# Nanobody variants against a JAB domain-containing protein

Target, a JAB domain-containing protein: MNDDLLRLWTPLTERCGFLLNDGSIVECQNVHEQPEIGFEITPASIRQYEDQIAATWHTHPRTGPNLSAEDYRAFQAWPRWFHYIIGEHDVWCYYVRNNAVILLDEDDLSAWLPEGTAPGTD

Starting nanobody, numbered sequentially along its chain: QLQLVETGGGLVKPGGSLRLSCVVSGFNFLFTFDAWVRQAPGKELEWVSSIFEIFDTTYYEDSVKGRFTISTDNAKNTLYLQMSSLKPEDTAVYYCARVDLQEGDKVYWGQGTQVTVSS

Predicted structure:
């Protein structure tokens, strides 16, 4: 997955799109006024895929996969999806919990191992 | 609403094999963190194995490494645990679980399936 996403990186402008539930990667037109520093996906593009969307992706041509303030607000608006940011050398994935955008880190999740909760309880 | 249903348990002799299945109904999602947990008679719950599909990463408790294999089939919304080289100490009720990262680490549990390894 991450190797396929890294191939989307280009040096000049942000590209963007979706990862669908079947694992396919689709690209959307970036309609942002300044595509070298931001991305915007139209509602029509979102409606085209609707419930098939598992994640968004977009590229950072000049920075790493860190969140900008604009990215943070965009991801807060899409709380049901996961969100990939693609830098030249790295791909990071984010998710939303309690209106916070959180970096999905495999090492943190491996430390989360269920202990001592009774079956059938919250 | 999310429901998890385990099947495939039973009685098996030491050295035998079983495959457990956990069918997840409701939300179908590529991004899942799923686990198998077991409880032997008179014992606390013990984590057995986890899978984090978006990283293609599997995790195993030390005593089951090399004997158990966790996997998924997204087309069938099914989590599997292939158990081989079974030992009497593997006797337990096996539960599948899904962690909801977006709802503050809420864990959804199945009802469990009994595995008994005995001569």
């Amino acid at each position: 997955m991450n190797d396929d996403l890294l191939r989307l990186w280009t040096p000049l402008t942000e590209r963007c799109g979706f990862l669908l539930n079947d694992g396919s990667i689709v690209e959307c037109q970036n309609v942002h006024e300044q595509p070298e520093i931001g991305f915007e996906i139209t509602p029509a593009s979102i409606r085209q895929y609707e419930d098939q969307i598992a994640a968004t992706w977009h590229t950072h041509p000049r920075t790493g996969p860190n969140l900008s303030a604009e990215d943070y607000r965009a991801f807060q608006a899409w709380p049901r999806w996961f969100h990939y940011i693609i830098g030249e050398h790295d791909v990071w994935c984010y998710y939303v919990r309690n209106n916070a955008v959180i970096l999905l880190d495999e090492d943190d999740l491996s430390a989360w191992l269920p202990e001592g909760t009774a079956p059938g309880t919250d | 609403q999310l429901q998890l249903v385990e099947t495939g348990g039973g009685l098996v002799k030491p050295g035998g094999s079983l495959r457990l299945s956990c069918v997840v109904s409701g939300f179908n999602f590529l991004f899942t963190f799923d686990a198998w947990v077991r409880q032997a008679p008179g014992k606390e719950l013990e984590w057995v194995s986890s899978i984090f599909e978006i990283f293609d990463t599997t995790y195993y408790e030390d005593s089951v490494k090399g004997r158990f294999t966790i996997s998924t089939d997204n087309a069938k919304n099914t989590l599997y645990l292939q158990m081989s080289s079974l030992k009497p100490e593997d006797t337990a009720v096996y539960y599948c679980a899904r962690v909801d990262l977006q709802e503050g680490d809420k864990v959804y549990w199945g009802q469990g399936t009994q595995v008994t390894v005995s001569s």

All structures and effects on binding described here are computed by a prediction model, not measured in a laboratory.

## The three binding loops

The first trial pairs F29W in the binder's CDR1 with I54L in CDR2, and it scores below the starting sequence, which remains the working design. Binder F29 has no stable target contact, while I54 rests against target L104. The variant cannot be placed reliably on the target, so neither replacement can be singled out.

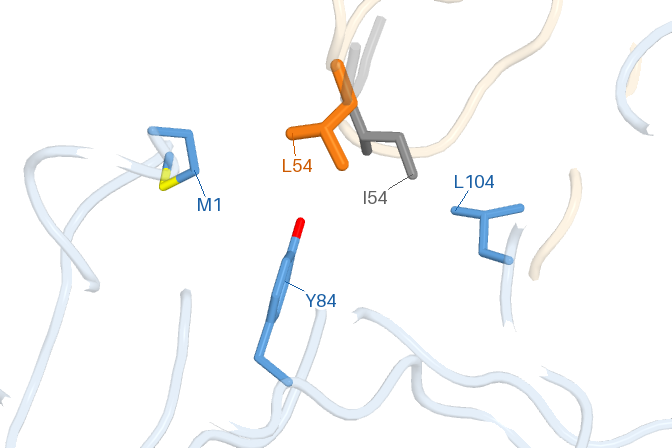
I54L near target M1, Y84 and L104, with the old side chain gray, the new one orange and target residues blue. The close-ups each come from a single predicted structure, whose polar contacts are dashed; some don't hold up in repeat predictions, and the text doesn't count them.

With F27E in CDR1, computed binding goes down. Binder F27 has no consistent partner on the target, and the variant's placement is uncertain, so contacts do not explain the result. The aromatic ring may support the loop in a way that a charged glutamate cannot.

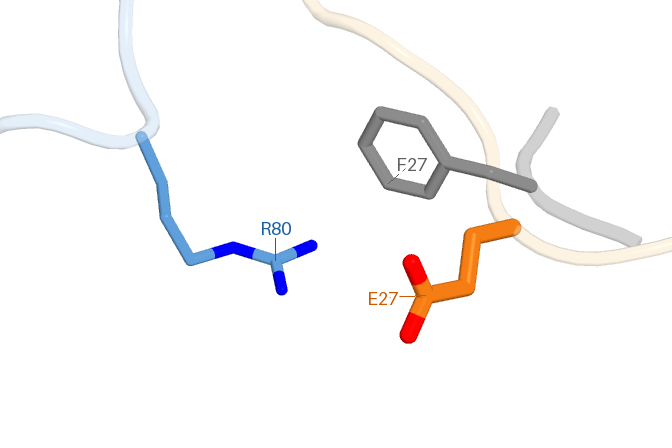
F27E near target R80, with the variant superimposed on the working design's pose.

Combining I54F with V107R in CDR3 weakens the modelled interaction. Binder I54 and V107 lie against target L104 and W112, respectively. A bulkier ring or a new charge could disturb these nonpolar contacts, but there is no dependable pose to confirm either.

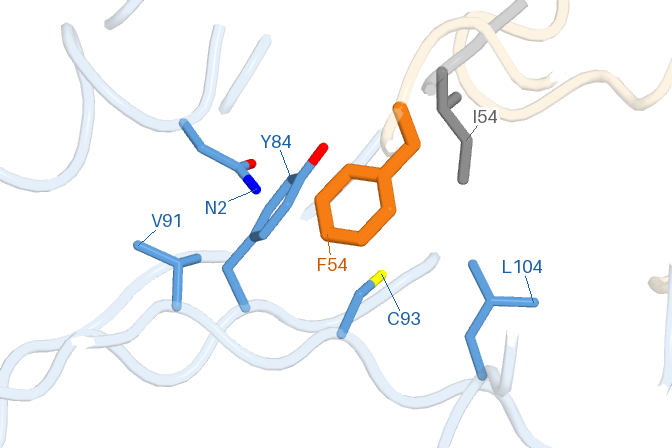
I54F with target N2, Y84, V91, C93 and L104.

F27M together with L101F in CDR3 is predicted to diminish binding. Of the two original residues, only L101 steadily engages the target, at Y95 and L109. Both replacements stay hydrophobic, which suggests that shape matters, although the variant's contacts are unresolved.

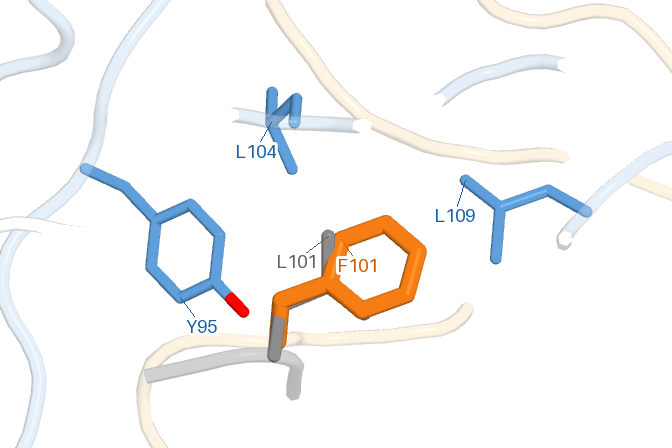
L101F beside target Y95, L104 and L109.

F55Y in CDR2 scores below the working design. Binder F55 sits against target L104 and E106, and tyrosine adds only a hydroxyl. That polar group may be awkward to accommodate, but the predicted complex is too uncertain to show it.

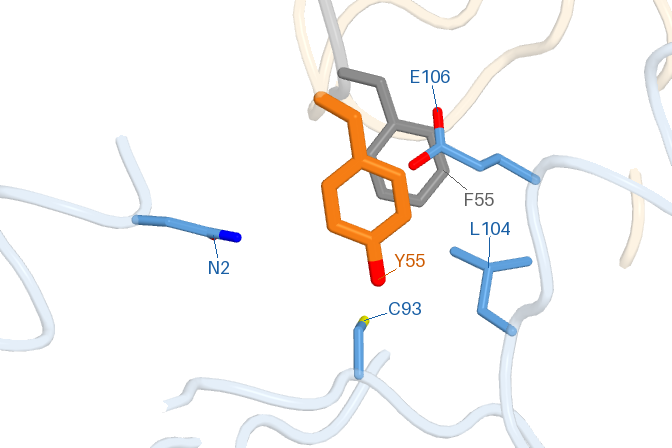
F55Y with target N2, C93, L104 and E106.

Computed binding goes down with Q102N in CDR3. Binder Q102 forms a hydrogen bond to the backbone of target P79. Asparagine carries the same amide on a shorter arm and may not reach, though no trustworthy pose is available to check this.

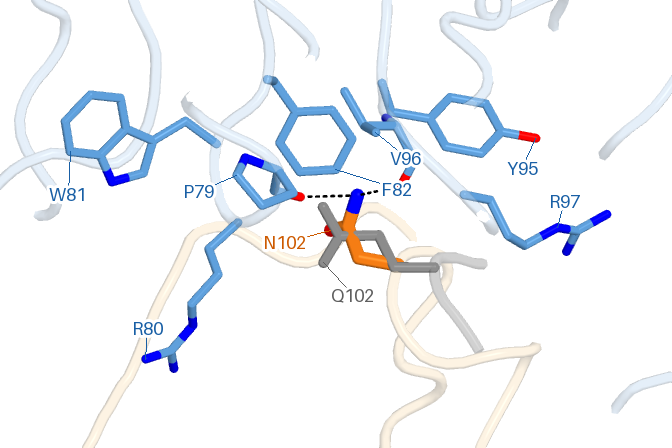
Q102N among target P79, R80, W81, F82, Y95, V96 and R97.

## CDR1, CDR2 and the target segment from L104 to W112

T57W in CDR2 is predicted to boost binding and enters the working design. Binder T57 contacts target E106 and hydrogen-bonds to it, whereas tryptophan spreads across target D105, E106 and L109. Elsewhere, binder A35 and W47 gain contact with target W112, F55 trades target E106 for Y84, and binder Y59 loses its hydrogen bond to target E106. Broader packing appears to outweigh the lost polar bonds.

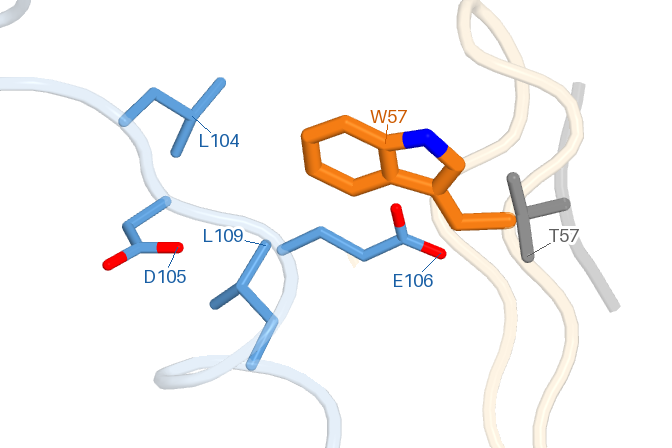
T57W against target L104, D105, E106 and L109.

With F33S in CDR1 and F55N in CDR2, the modelled interaction gets stronger, and both are carried forward. Binder F33 lies on target L109 and W112, while serine only grazes W112. Binder F55 meets target Y84, C93 and L104, while asparagine has no lasting contact.

The nanobody also shifts. Its L30 gains a backbone hydrogen bond to target N21, and its A35 and A97 reach target P114. Binder F31, A35 and V37 lose contact with target L19, W112 and P114, respectively. Removing bulk may allow a better overall fit, but the two replacements cannot be judged separately.

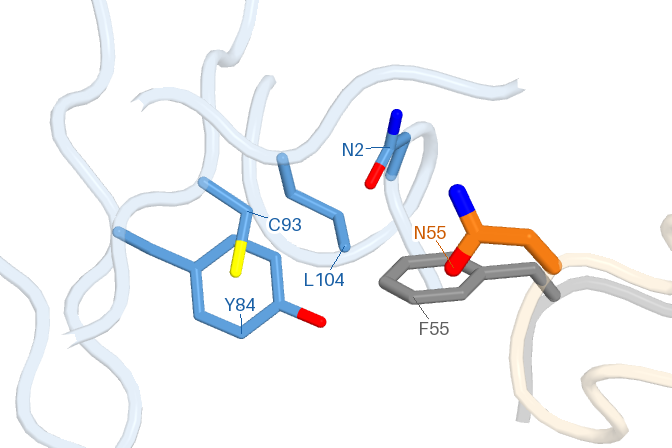
F55N with target N2, Y84, C93 and L104.

F29Y and S33I, both in CDR1, score above the working design and become part of it. Tyrosine at binder position 29 only brushes target N21, as phenylalanine does. Isoleucine turns the marginal contact of S33 with target W112 into real packing. A branched hydrocarbon against the indole ring is a plausible source of the gain, though the trial does not isolate it.

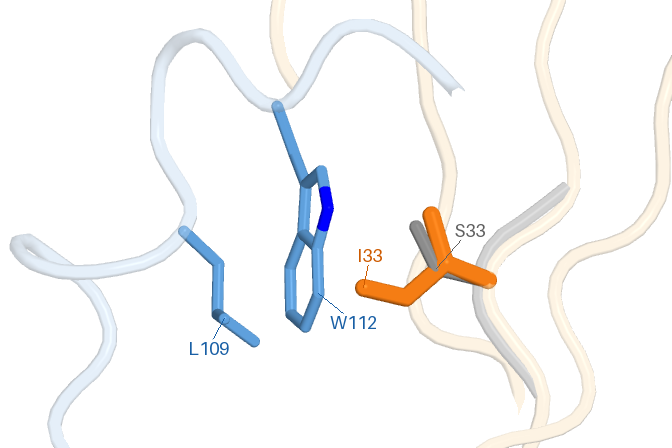
S33I beside target L109 and W112.

Pairing N28G in CDR1 with I54H in CDR2 lowers computed binding. Binder position 28 hardly reaches target N21 with either residue. Binder I54 now lies against target M1, and histidine keeps that contact while adding a hydrogen bond to target Y84. The contacts do not account for the decline, which might reflect the cost of burying a polar ring or the flexibility of glycine.

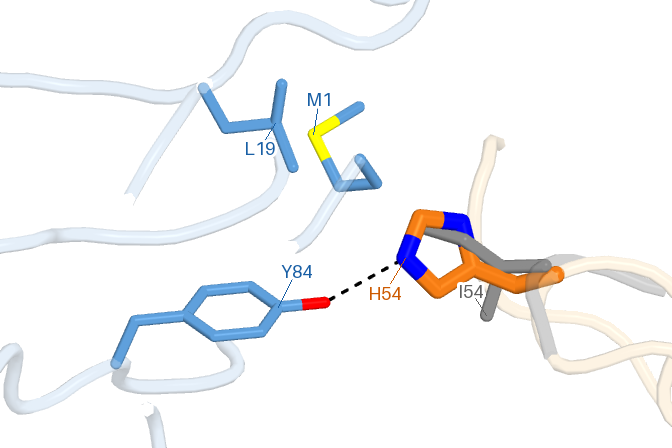
I54H with target M1, L19 and Y84.

Y59N in CDR2 makes the modelled interaction much weaker. In the working design, binder Y59 packs against target E106 and L109 and hydrogen-bonds to the E106 backbone. Asparagine retains only the L109 contact, and renewed contact between binder F31 and target L19 does not compensate. Tyrosine probably suits this site because its ring covers the surface while holding a hydroxyl within reach of the backbone.

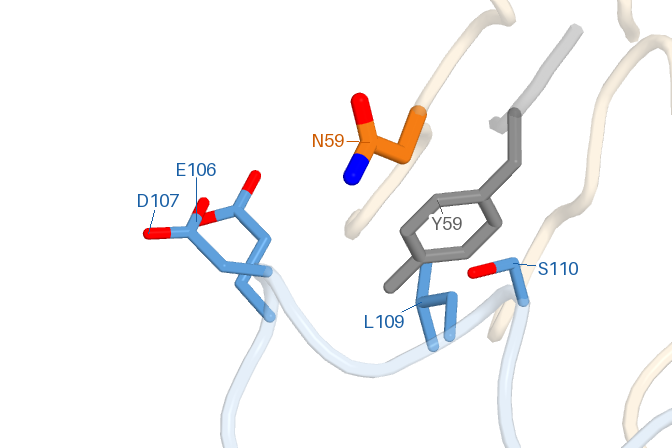
Y59N near target E106, D107, L109 and S110.

## CDR1, CDR3 and the patch around target A54

The CDR1 pair L30Y and F31V scores far below the working design. Binder L30 contacts target L19 and A54 and makes a backbone hydrogen bond to N21, while binder F31 covers target A54, A55, F82 and Y84. The variant has no reliable placement. Enlarging one side chain and shrinking its neighbor may spoil the fit to this hydrophobic patch, but their individual effects are unknown.

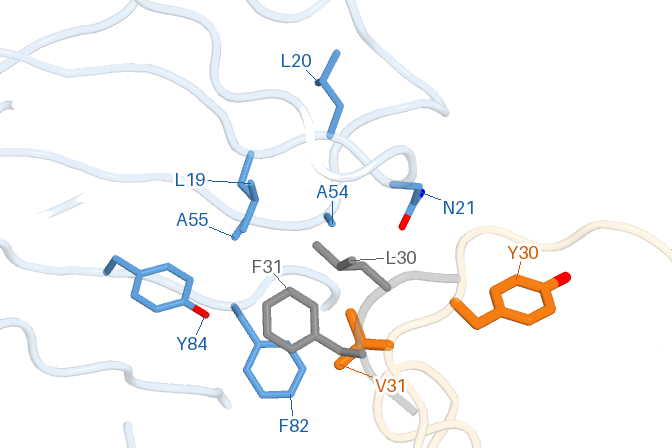
L30Y and F31V, overlaid on the working design's pose, with target L19, L20, N21, A54, A55, F82 and Y84.

Q102Y in CDR3 is predicted to diminish binding sharply. In the current pose, binder Q102 hydrogen-bonds to target N21 and rests on A54. Tyrosine keeps A54 and reaches target R80, but gives up the hydrogen bond. Extra aromatic surface seems a poor substitute for a well-placed amide.

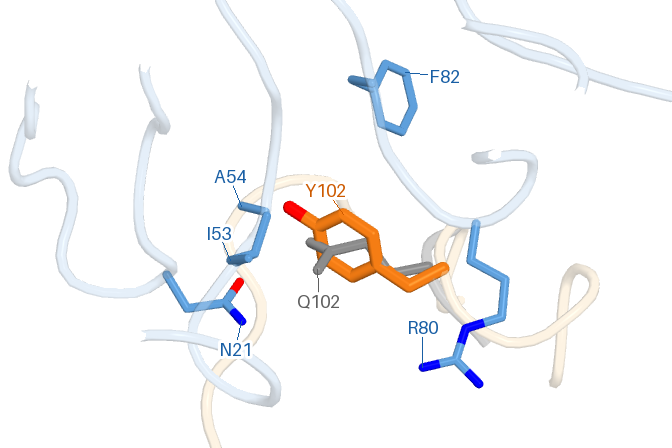
Q102Y with target N21, I53, A54, R80 and F82.

Computed binding goes down when F52M in CDR2 accompanies Q102M. Binder M52 preserves the phenylalanine's contact with target L104 and adds L109. Binder M102 touches target A54 and F82, and binder F31 regains target L19. Losing the hydrogen bond to target N21 may outweigh all this packing, although removing the ring at position 52 could also contribute.

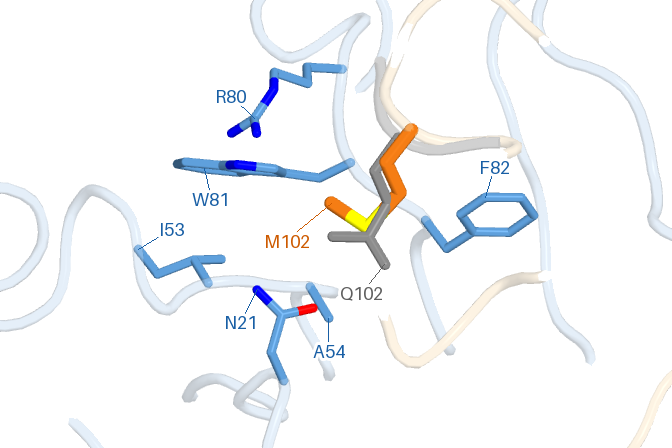
Q102M among target N21, I53, A54, R80, W81 and F82.

With Q102E, the modelled interaction gets far weaker. Glutamate keeps both the hydrogen bond to target N21 and the contact with A54, but neighboring binder E103 loses its salt bridge to target R80. A second negative charge may unsettle the loop or be costly to shield from water. The N21 bond alone therefore does not explain the preference for glutamine.

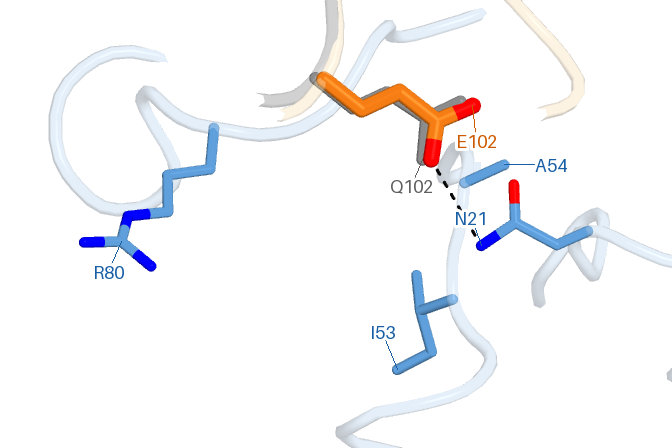
Q102E beside target N21, I53, A54 and R80.

## Around target W112, E106 and R80

I33Y in CDR1 with V107F in CDR3 scores below the working design. Binder I33 contacts target W112, whereas tyrosine lies against both L109 and W112 and hydrogen-bonds to their backbones. Binder V107 skims target P114 and E115, whereas phenylalanine settles on L113 and P114.

Binder F27 also gains target N21, and binder V99 and D105 gain target W112, while binder A35 loses target P114. These mostly richer contacts do not explain the outcome, though the larger rings may introduce strain.

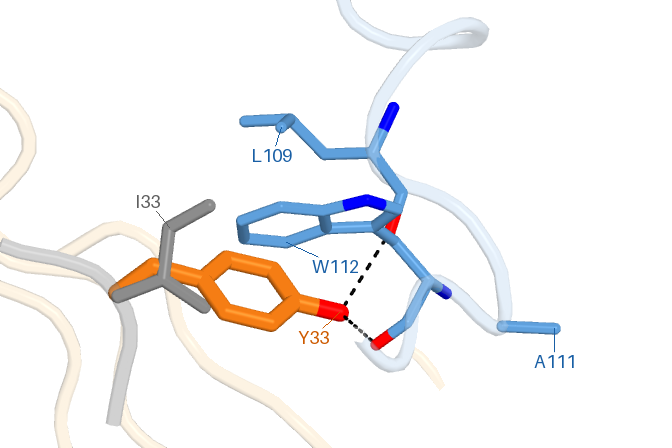
I33Y with target L109, A111 and W112.

W57E in CDR2 sends computed binding steeply down. Binder W57 now spans target L104, D105 and E106, while glutamate scarcely touches E106. The pose moves: binder F52 leaves target L104 for W112, and binder V99 loses target P114. Binder Y59 transfers its hydrogen bond from the backbone of target E106 to that of L109 and gains L113. The likely causes are lost packing and repulsion from the two acidic target residues.

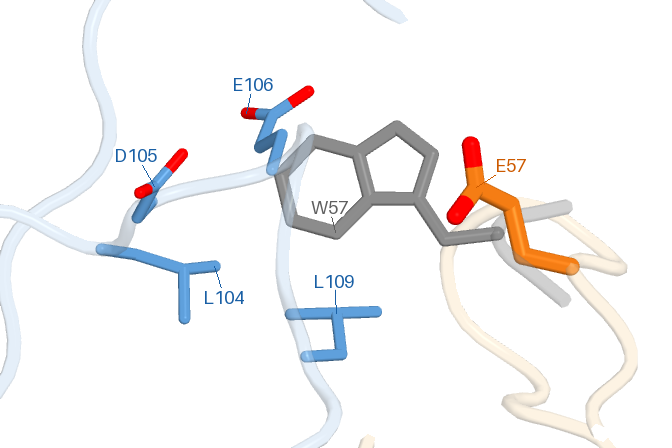
W57E near target L104, D105, E106 and L109.

E103W in CDR3 leaves computed binding about the same and is not adopted. Binder E103 forms a salt bridge with target R80, and tryptophan lies against the same arginine. Aromatic rings often pair well with arginine, so one interaction may simply stand in for the other.

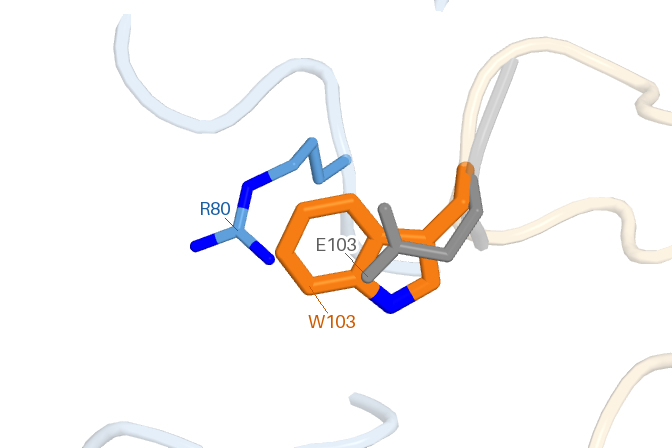
E103W beside target R80.

## The interface as a whole

The best design of the series carries F29Y, F33I, F55N and T57W, with position 33 reaching isoleucine by way of serine. It scores far above the starting nanobody, and its interface is predicted with confidence.

Its sequence is: QLQLVETGGGLVKPGGSLRLSCVVSGFNYLFTIDAWVRQAPGKELEWVSSIFEINDWTYYEDSVKGRFTISTDNAKNTLYLQMSSLKPEDTAVYYCARVDLQEGDKVYWGQGTQVTVSS

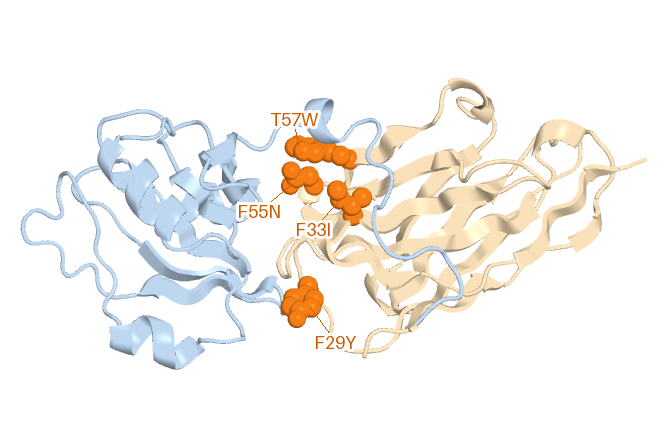
The whole final complex, with the target pale blue, the binder pale orange and side chains that differ from the start as orange spheres.

The predictions favor a largely hydrophobic interface with a few well-placed polar groups. In CDR1, they favor keeping L30 and F31 on the patch formed by target L19, A54, A55, F82 and Y84. A medium-sized aliphatic residue at binder position 33 appears to suit target W112, although every change there comes paired with another.

In CDR2, the clearest preferences are a broad aromatic side chain at position 57, over target L104 to E106, and tyrosine at 59, combining packing with a hydrogen bond to the target backbone. Binder F52 and I54 supply nonpolar contacts to target L104 and M1, while position 55 needs no steady contact in this pose.

In CDR3, the predictions favor neutral glutamine at 102, facing target N21 and A54. Binder L101 rests on target F82 and W112, and binder E103 and D105 form salt bridges with target R80 and R97, respectively, with tryptophan also tolerated at 103. The binder's framework residues W47 and W109 extend the interface over target L113, P114 and P119.

The predictions argue against glutamate at binder positions 57 and 102, shortening Y59 to asparagine, and reshaping L30 and F31 together. They also give no reason to pursue extra contacts for their own sake, since several variants add packing or hydrogen bonds and still score below the working design.